Scientist: The target is Enterocin A Immunity, from unclassified Lachnospiraceae, and the chain shown may be one domain of it.
Target sequence: MNKFKKDTLLPILYDLALDETTQEDERKIIIDAKNRLETGEDFLTTVSKLKGGLMIVSADHILTENVLKLYSELLRQYPKRDIFGLPGGFIV
The binder is a nanobody, and this is the starting baseline: QVQLQESGGGLVQAGGSLRLSCAASGSVGIFQLAGWYRQAPGKQREFVAISIGRSILYAGSVKGRFTISRDNAKNTVYLQMNSLEPEDTAVYYCNVVVDGEDYWGQGTQVTVSA

Structure prediction before any mutation:
């Protein structure tokens, strides 16, 4: 299974942002990540922020199926948190 | 430094049930992801069920028949498989992500006879 890269992740984010089933708070996180990649932000930093945003949403709501699929692949393919991660009481 | 041990596979008639277990040992932290995958001969490994927090995803072919669950006290992930069909025949693999590391079990064979 191939790891996501900018050219394979960006189309997925685009599709999810346009998907009518995507919940509003999920869509915000998806669009933010899409915009970061489009403006040239570092790929691994974007993935870390995307995982963090989806983790927060998942604590409040059950994720929609397509967003959950993306999130699960991100966790499996990029399991390590970067050093910008959320020390203290947020992520353990 | 997490070891996974799967059990519960075997031979069962169509319509039957099996419960797979995946026991994690070692330096087990919080499961960021727990899941089951399967691979039939000559096919690619495919997802069956994934659990992240309270969110659960099933493959369409198993939805309504299979249930993923966890026992955090035993660091064990389960797959309850009901109404088994011959096309469910595969090697089933446990997968977890713990402390930023991806782990896989060695697989357990499930064979469903007509």
């Amino acid at each position: 299974m191939n790891k996501f890269k900018k050219d394979t992740l960006l189309p997925i984010l685009y599709d999810l942002a346009l998907d009518e089933t995507t919940q509003e708070d999920e869509r915000k996180i998806i669009i933010d990540a899409k915009n970061r990649l489009e403006t040239g932000e570092d790929f691994l930093t974007t993935v870390s922020k995307l995982k963090g945003g989806l983790m927060i949403v998942s604590a409040d709501h059950i994720l929609t199926e397509n967003v959950l699929k993306l999130y699960s692949e991100l966790l499996r393919q990029y399991p390590k948190r970067d050093i910008f991660g959320l020390p203290g009481g947020f992520i353990v | 430094q997490v070891q996974l041990q799967e059990s519960g596979g075997g031979l069962v008639q169509a319509g039957g049930s099996l419960r797979l277990s995946c026991a994690a040992s070692g330096s087990v932290g919080i499961f960021q992801l727990a899941g089951w995958y399967r691979q039939a001969p000559g096919k690619q490994r495919e997802f069956v069920a994934i659990s992240i927090g309270r969110s659960i995803l099933y493959a369409g072919s198993v939805k309504g028949r299979f249930t993923i669950s966890r026992d955090n006290a035993k660091n064990t992930v389960y797959l309850q498989m009901n109404s088994l069909e011959p096309e469910d025949t595969a090697v089933y693999y446990c997968n977890v992500v713990v402390d930023g590391e991806d782990y896989w079990g060695q697989g357990t064979q499930v064979t469903v006879s007509a």
Both the structures and the binding effects discussed here are computed inferences, not laboratory observations. The first variant is I30V+L57I, with one edit in CDR1 and one in CDR2. How does it do?

Colleague: It comes out level with the baseline in the prediction, so the baseline stays as it is. Binder residue Ile30 has no steady contact with the target, and neither does Val30. Leu57 lies against the target's Glu65, Leu68 and Lys69, and Ile57 touches the same three. Binder Phe47 also picks up a contact with the target's Lys69, without a visible gain in predicted binding. Leucine and isoleucine are similar in size and greasiness, which probably explains why the swap at 57 changes so little.

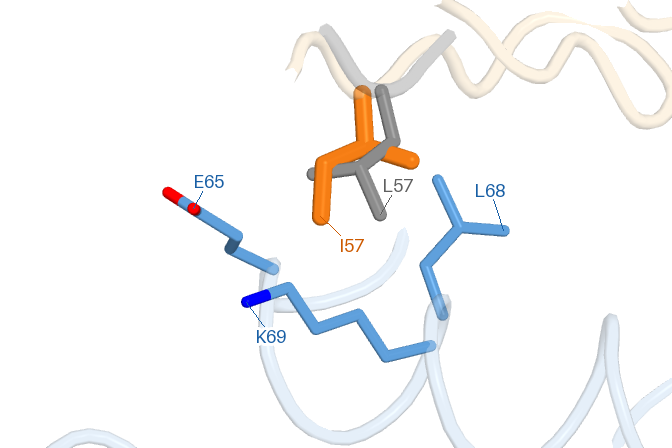
Close-up of L57I, with the old side chain in gray, the new one in orange and the target's Glu65, Leu68 and Lys69 in blue. Only one of the repeated predictions is pictured each time, with dashes for its possible hydrogen bonds; the text follows the consensus of the predictions, so the two can differ.

Scientist: Next is V28I, a single edit in CDR1. What does the extra carbon do?

Colleague: Nothing that shows: the variant is predicted to bind about as well as the baseline, which is kept. Val28 has no steady contact with the target, and Ile28 finds none either. A slightly larger greasy side chain has little to offer, presumably, where no target surface is within reach.

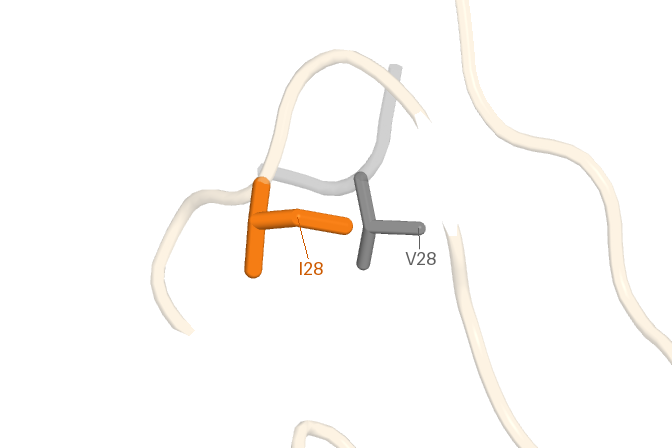
Close-up of V28I, where no target residue is close enough to be drawn.

Scientist: Now S55D+E101N. One edit is in CDR2 and the other in CDR3, and together they move a negative charge from one loop to the other. What happens?

Colleague: This variant is a poorer predicted binder, so neither edit is kept. In the baseline, the side chain of Ser55 hydrogen-bonds to the backbone of the target's Leu63 and also touches Leu68. Glu101 forms a salt bridge with the target's Lys80. The variant has no reliably predicted placement, so its new contacts can't be read. Losing the charge partner of Lys80 may hurt, and so may putting a charge at position 55, but the two edits come together and the blame can't be divided.

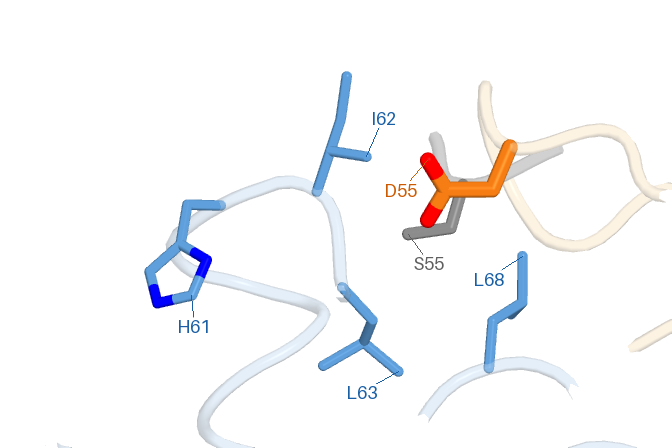
Close-up of S55D, with the target's His61, Ile62, Leu63 and Leu68 drawn.

Scientist: Then L33Q+I52V, which makes a CDR1 residue polar and trims a CDR2 residue by one carbon. Does the baseline change?

Colleague: No, predicted binding is weaker. Leu33 rests against the target's Ser72 and Leu75. Ile52 touches Leu68, Tyr71, Ser72 and Leu75, so the two residues share a largely greasy stretch of helix. The model doesn't settle on a pose for the variant. A polar glutamine is likely a poor match for that stretch, though this pair alone can't show whether Q33 or V52 matters more.

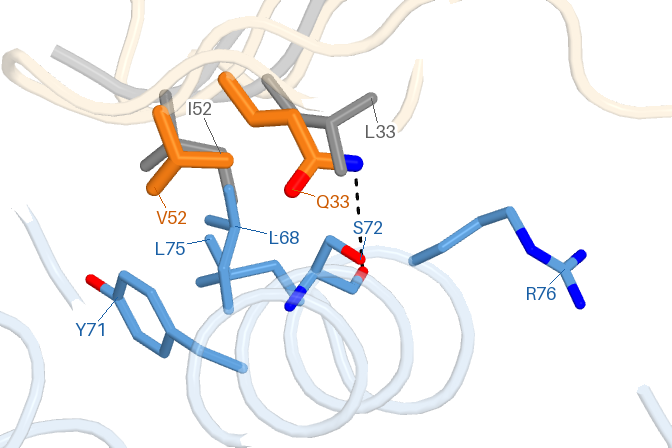
Close-up of L33Q and I52V, with the target's Leu68, Tyr71, Ser72, Leu75 and Arg76 drawn.

Scientist: I50L is next, in CDR2. It keeps the same atoms but branches them differently. Is that enough to matter?

Colleague: It is: the variant comes out ahead in the prediction, and Leu50 is carried forward into the new baseline. Ile50 touches only the target's Ser72, whereas Leu50 reaches both Ser72 and Leu68. In exchange, binder Leu57 gives up its own contact with Leu68. The likely benefit is a greasy side chain meeting a greasy target residue from a more central position, although the contact count hardly moves.

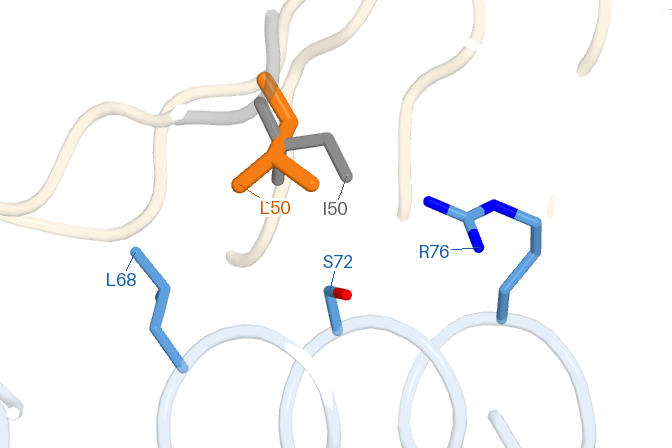
Close-up of I50L, with the target's Leu68, Ser72 and Arg76 drawn.

Scientist: With Leu50 in place, the next variant is Q32L+N95H, one edit in CDR1 and one in CDR3. How does it compare?

Colleague: It falls far behind in the prediction, and the baseline stands. Gln32 makes only a light contact with the target's Leu75, while Asn95 hydrogen-bonds to the target's Arg76. No dependable pose comes out for the variant. Asn95 has the more substantial contact to lose, so H95 is the likelier culprit, but neither edit is tested alone and that remains a guess.

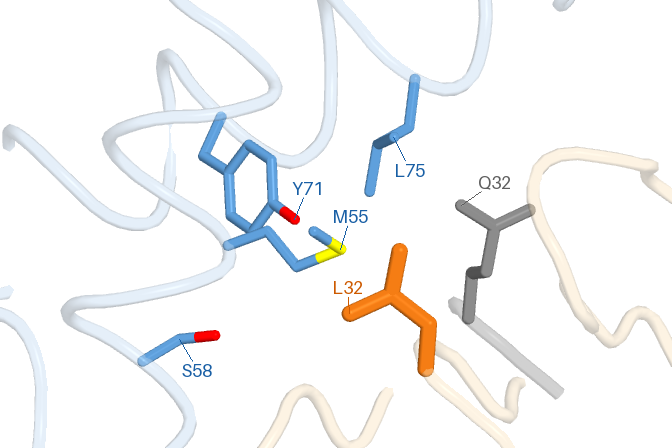
Close-up of Q32L, with the target's Met55, Ser58, Tyr71 and Leu75 drawn.

Scientist: Here is S55V, alone this time. Valine is close to serine in size but has no hydroxyl. What does the prediction say?

Colleague: The variant is predicted to bind much more weakly, so Ser55 stays. With a single edit, the drop belongs to this position. Ser55 hydrogen-bonds through its side chain to the backbone of the target's Leu63, and valine can't form that bond. The variant's own pose is not predicted with confidence, but the lost hydrogen bond is a reasonable explanation.

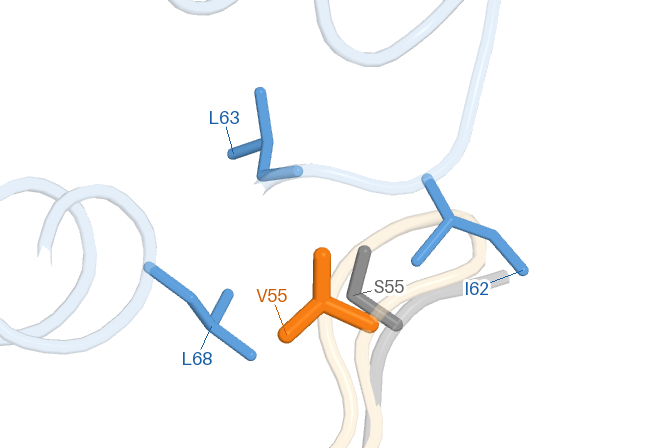
Close-up of S55V, laid onto the earlier design's pose, with the target's Ile62, Leu63 and Leu68 drawn.

Scientist: Now Q32E+S55W, which puts a negative charge in CDR1 and a large aromatic ring in CDR2.

Colleague: Predicted binding is far weaker, and both edits are dropped. The baseline contacts at stake are the slight one from Gln32 to the target's Leu75, and Ser55's hydrogen bond to the backbone of Leu63 along with its touch on Leu68. The variant's pose is too uncertain to read. Tryptophan is far bulkier than serine and probably can't fit in the same place, which agrees with the S55V result, but the share owed to Q32E is unknown.

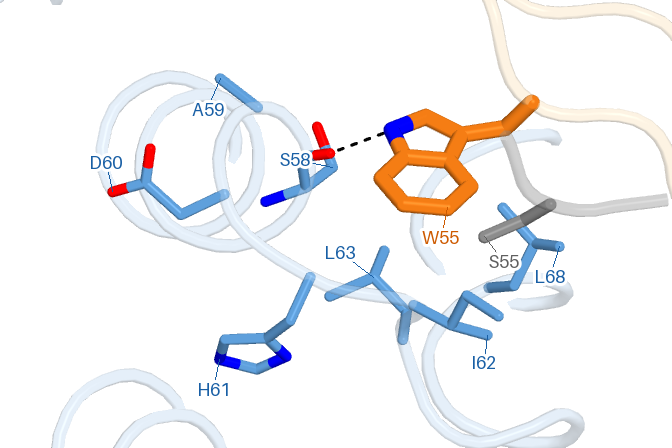
Close-up of S55W, with the target's Ser58, Ala59, Asp60, His61, Ile62, Leu63 and Leu68 drawn.

Scientist: G100T is a CDR3 edit that gives a bare glycine a side chain. Does the loop accept it?

Colleague: Not according to the prediction, where the variant is a poorer binder than the baseline. Gly100 sits at the edge of the interface, lightly touching the target's Pro79 and Lys80. The threonine variant has no trustworthy placement, so the contacts don't reveal the cause. Added bulk, or a loop that loses some of glycine's flexibility, would fit the result.

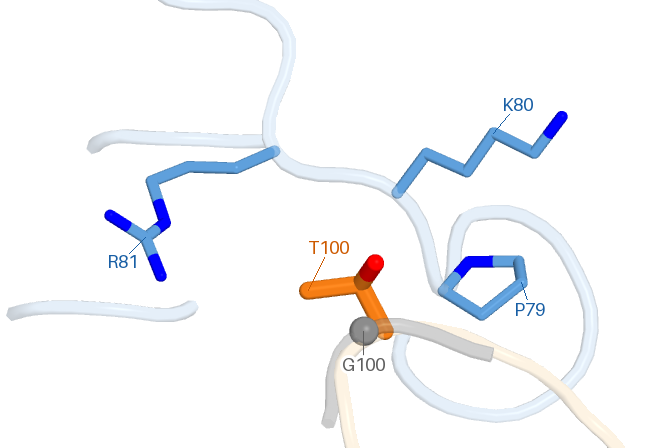
Close-up of G100T, with the target's Pro79, Lys80 and Arg81 drawn.

Scientist: G53A is another glycine edit, this time in CDR2, and it adds a single methyl group. What is the outcome?

Colleague: The variant is predicted to bind much more tightly, and Ala53 joins Leu50 in the baseline. Gly53 has no steady contact with the target, while Ala53 touches the target's Ser58. Its neighbor Arg54 also gains a contact with the target's His61. The methyl group plausibly fills a small gap and may steady the loop, though two modest contacts seem little to account for so large a predicted gain.

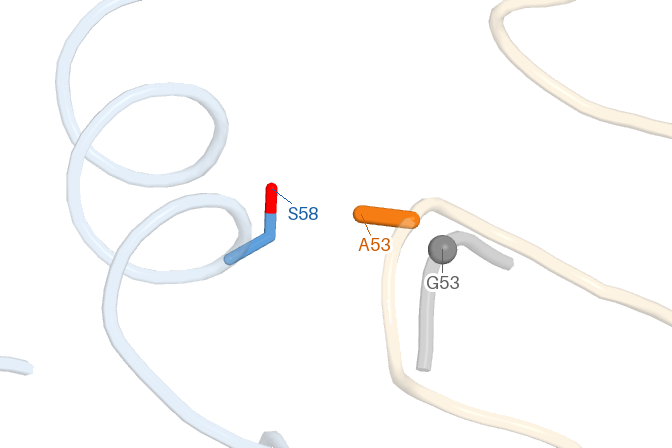
Close-up of G53A, with the target's Ser58 drawn.

Scientist: From that baseline comes R54K+D102N. The CDR2 edit keeps a positive charge, and the CDR3 edit removes a negative one.

Colleague: This variant is a better predicted binder, and both edits are carried forward. Arg54 hydrogen-bonds through its side chain to the backbone of the target's Ala59 and Asp60, and Lys54 keeps those bonds while adding a side-chain contact with Ala59. Asp102 touches the target's Pro79, and Asn102 touches both Pro79 and Arg76. Binder Val97 now reaches the target's Leu75 as well. A positive charge suits the neighborhood of Asp60, but Arg54 already supplies one, so it doesn't explain the gain. Nor can the credit be split between the two edits.

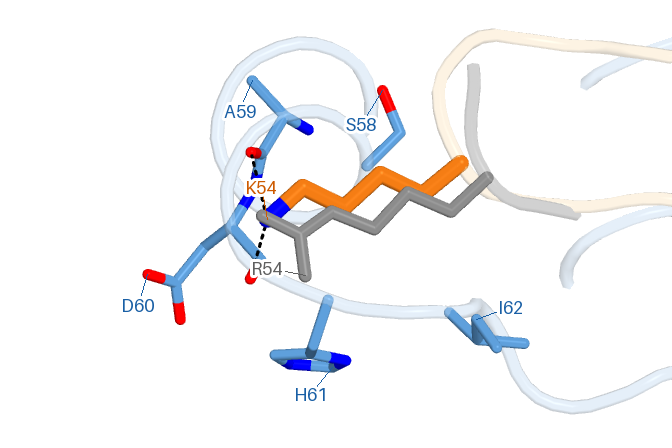
Close-up of R54K, with the target's Ser58, Ala59, Asp60, His61 and Ile62 drawn.

Scientist: The baseline now carries Leu50, Ala53, Lys54 and Asn102. On it, S55L puts a longer greasy side chain at position 55. Does the new background change the picture there?

Colleague: It doesn't: predicted binding is again much weaker, and Ser55 remains. The baseline still has the side-chain hydrogen bond from Ser55 to the backbone of the target's Leu63, plus the contact with Leu68. Leucine could in principle enjoy Leu68, but it can't make the hydrogen bond, and it is larger. The variant gets no clear pose, so the reason is inferred from what serine does.

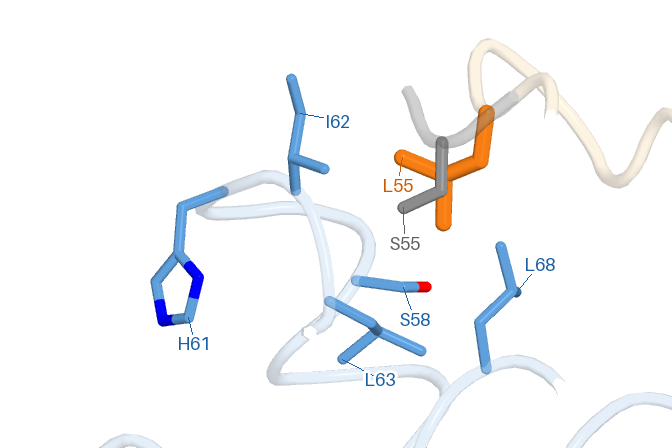
Close-up of S55L, with the target's Ser58, His61, Ile62, Leu63 and Leu68 drawn.

Scientist: E101D, in CDR3, keeps the negative charge and shortens the side chain by one carbon. How does it fare?

Colleague: It is predicted to bind far worse, so Glu101 stays. In this baseline, Glu101 no longer shows its salt bridge and only grazes the target's Pro79 and Lys80; Asp101 grazes Pro79 alone. Other losses appear nearby: Lys54 drops its hydrogen bond to the backbone of Ala59, and Asn102 loses Pro79. Those changes go along with the poorer prediction, but they don't show why so small an edit has so large an effect.

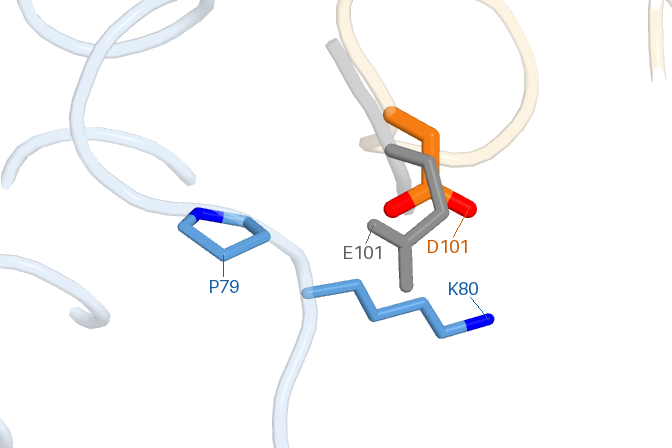
Close-up of E101D, with the target's Pro79 and Lys80 drawn.

Scientist: L33Q returns without I52V beside it. What does it do alone?

Colleague: Alone, it puts the variant far behind the baseline in the prediction, and Leu33 is kept. Leu33 now touches the target's Ser72, Leu75 and Arg76. The glutamine variant has no confidently modelled pose. Swapping a greasy side chain for a polar one next to Leu75 is the probable problem, and this edit needs no partner to do harm.

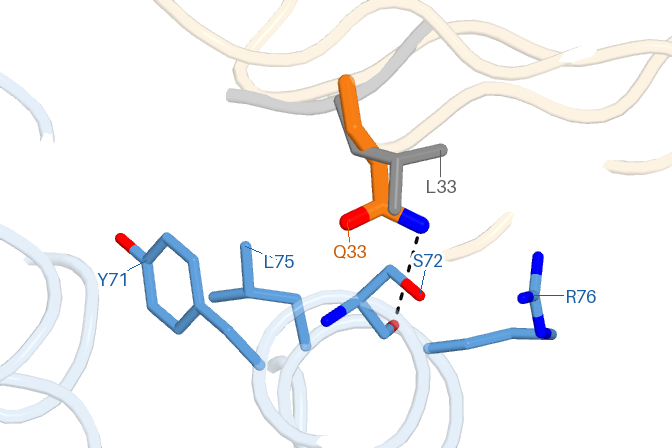
Close-up of L33Q, with the target's Tyr71, Ser72, Leu75 and Arg76 drawn.

Scientist: Back to position 101 with E101K, which reverses the charge near the target's Lys80.

Colleague: Predicted binding is essentially unchanged, and the baseline keeps Glu101. The light contact with Pro79 survives, while the one with Lys80 disappears. If charge pairing with Lys80 were carrying much weight in this baseline, a lysine should cost something. It doesn't, so the drop seen with E101D is hard to put down to charge.

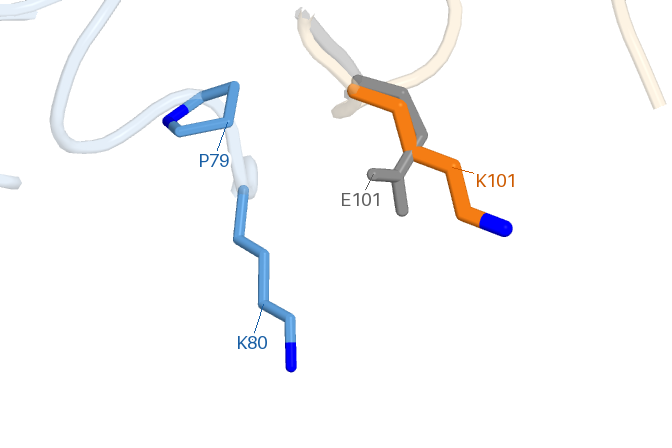
Close-up of E101K, with the target's Pro79 and Lys80 drawn.

Scientist: And K54Y+E101Q, which trades the CDR2 lysine for an aromatic ring and neutralizes position 101?

Colleague: The variant comes out behind in the prediction, so Lys54 and Glu101 both stay. Lys54 hydrogen-bonds to the backbone of Ala59 and Asp60 and lies against Ala59, Asp60 and His61. Tyr54 has only faint contacts, with the target's Ser58, Ala59 and Ile62. Gln101 still grazes Pro79 but loses Lys80. The lost hydrogen bonds at 54 are the likelier cause, though E101Q is never tried alone.

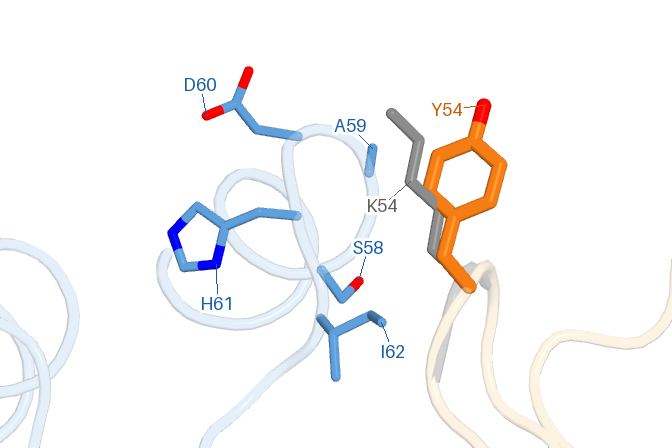
Close-up of K54Y, with the target's Ser58, Ala59, Asp60, His61 and Ile62 drawn.

Scientist: So which design stands at the end?

Colleague: The baseline with I50L, G53A, R54K and D102N, which is predicted to bind far better than the starting nanobody.
Final sequence: QVQLQESGGGLVQAGGSLRLSCAASGSVGIFQLAGWYRQAPGKQREFVALSIAKSILYAGSVKGRFTISRDNAKNTVYLQMNSLEPEDTAVYYCNVVVDGENYWGQGTQVTVSA

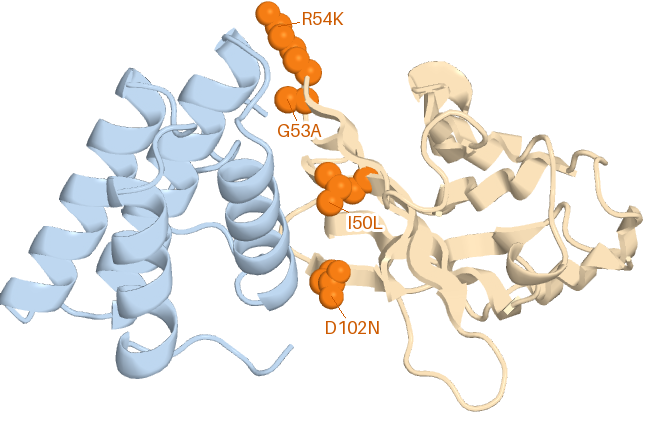
The whole final complex, with the target in pale blue, the binder in pale orange and the side chains that differ from the start as orange spheres.

Scientist: What does this target want from a binder?

Colleague: The predictions favor a greasy center with a polar rim. At the center, Leu33, Leu50 and Ile52 meet the helix surface around the target's Leu68, Tyr71, Ser72 and Leu75. Position 33 needs a greasy side chain, since glutamine fails there even alone. At 50, leucine is preferred to isoleucine. Position 57 accepts either, and I52V remains unresolved because it is tried only alongside L33Q.

Scientist: And around that center?

Colleague: Position 55 calls for a small side chain that can hydrogen-bond to the backbone of the target's Leu63. Valine and leucine each fail there alone, and aspartate and tryptophan fail in company. Alanine at 53 is strongly favored over glycine. At 54, a long, positively charged side chain suits the backbone of Ala59 and Asp60, and tyrosine looks like a poor replacement, with some doubt because E101Q comes with it.

Scientist: What about CDR3?

Colleague: Asn95 hydrogen-bonds to the target's Arg76 and is best left alone, although its one edit is paired with another. Asn102 touches Arg76 and Pro79, but its separate value is unproven. Gly100 is better without a side chain. Position 101 tolerates glutamate or lysine but not aspartate, and no simple charge rule covers that. The main things to avoid are polar groups at 33, greasy or bulky ones at 55, and effort spent on position 28, which has no steady contact with the target.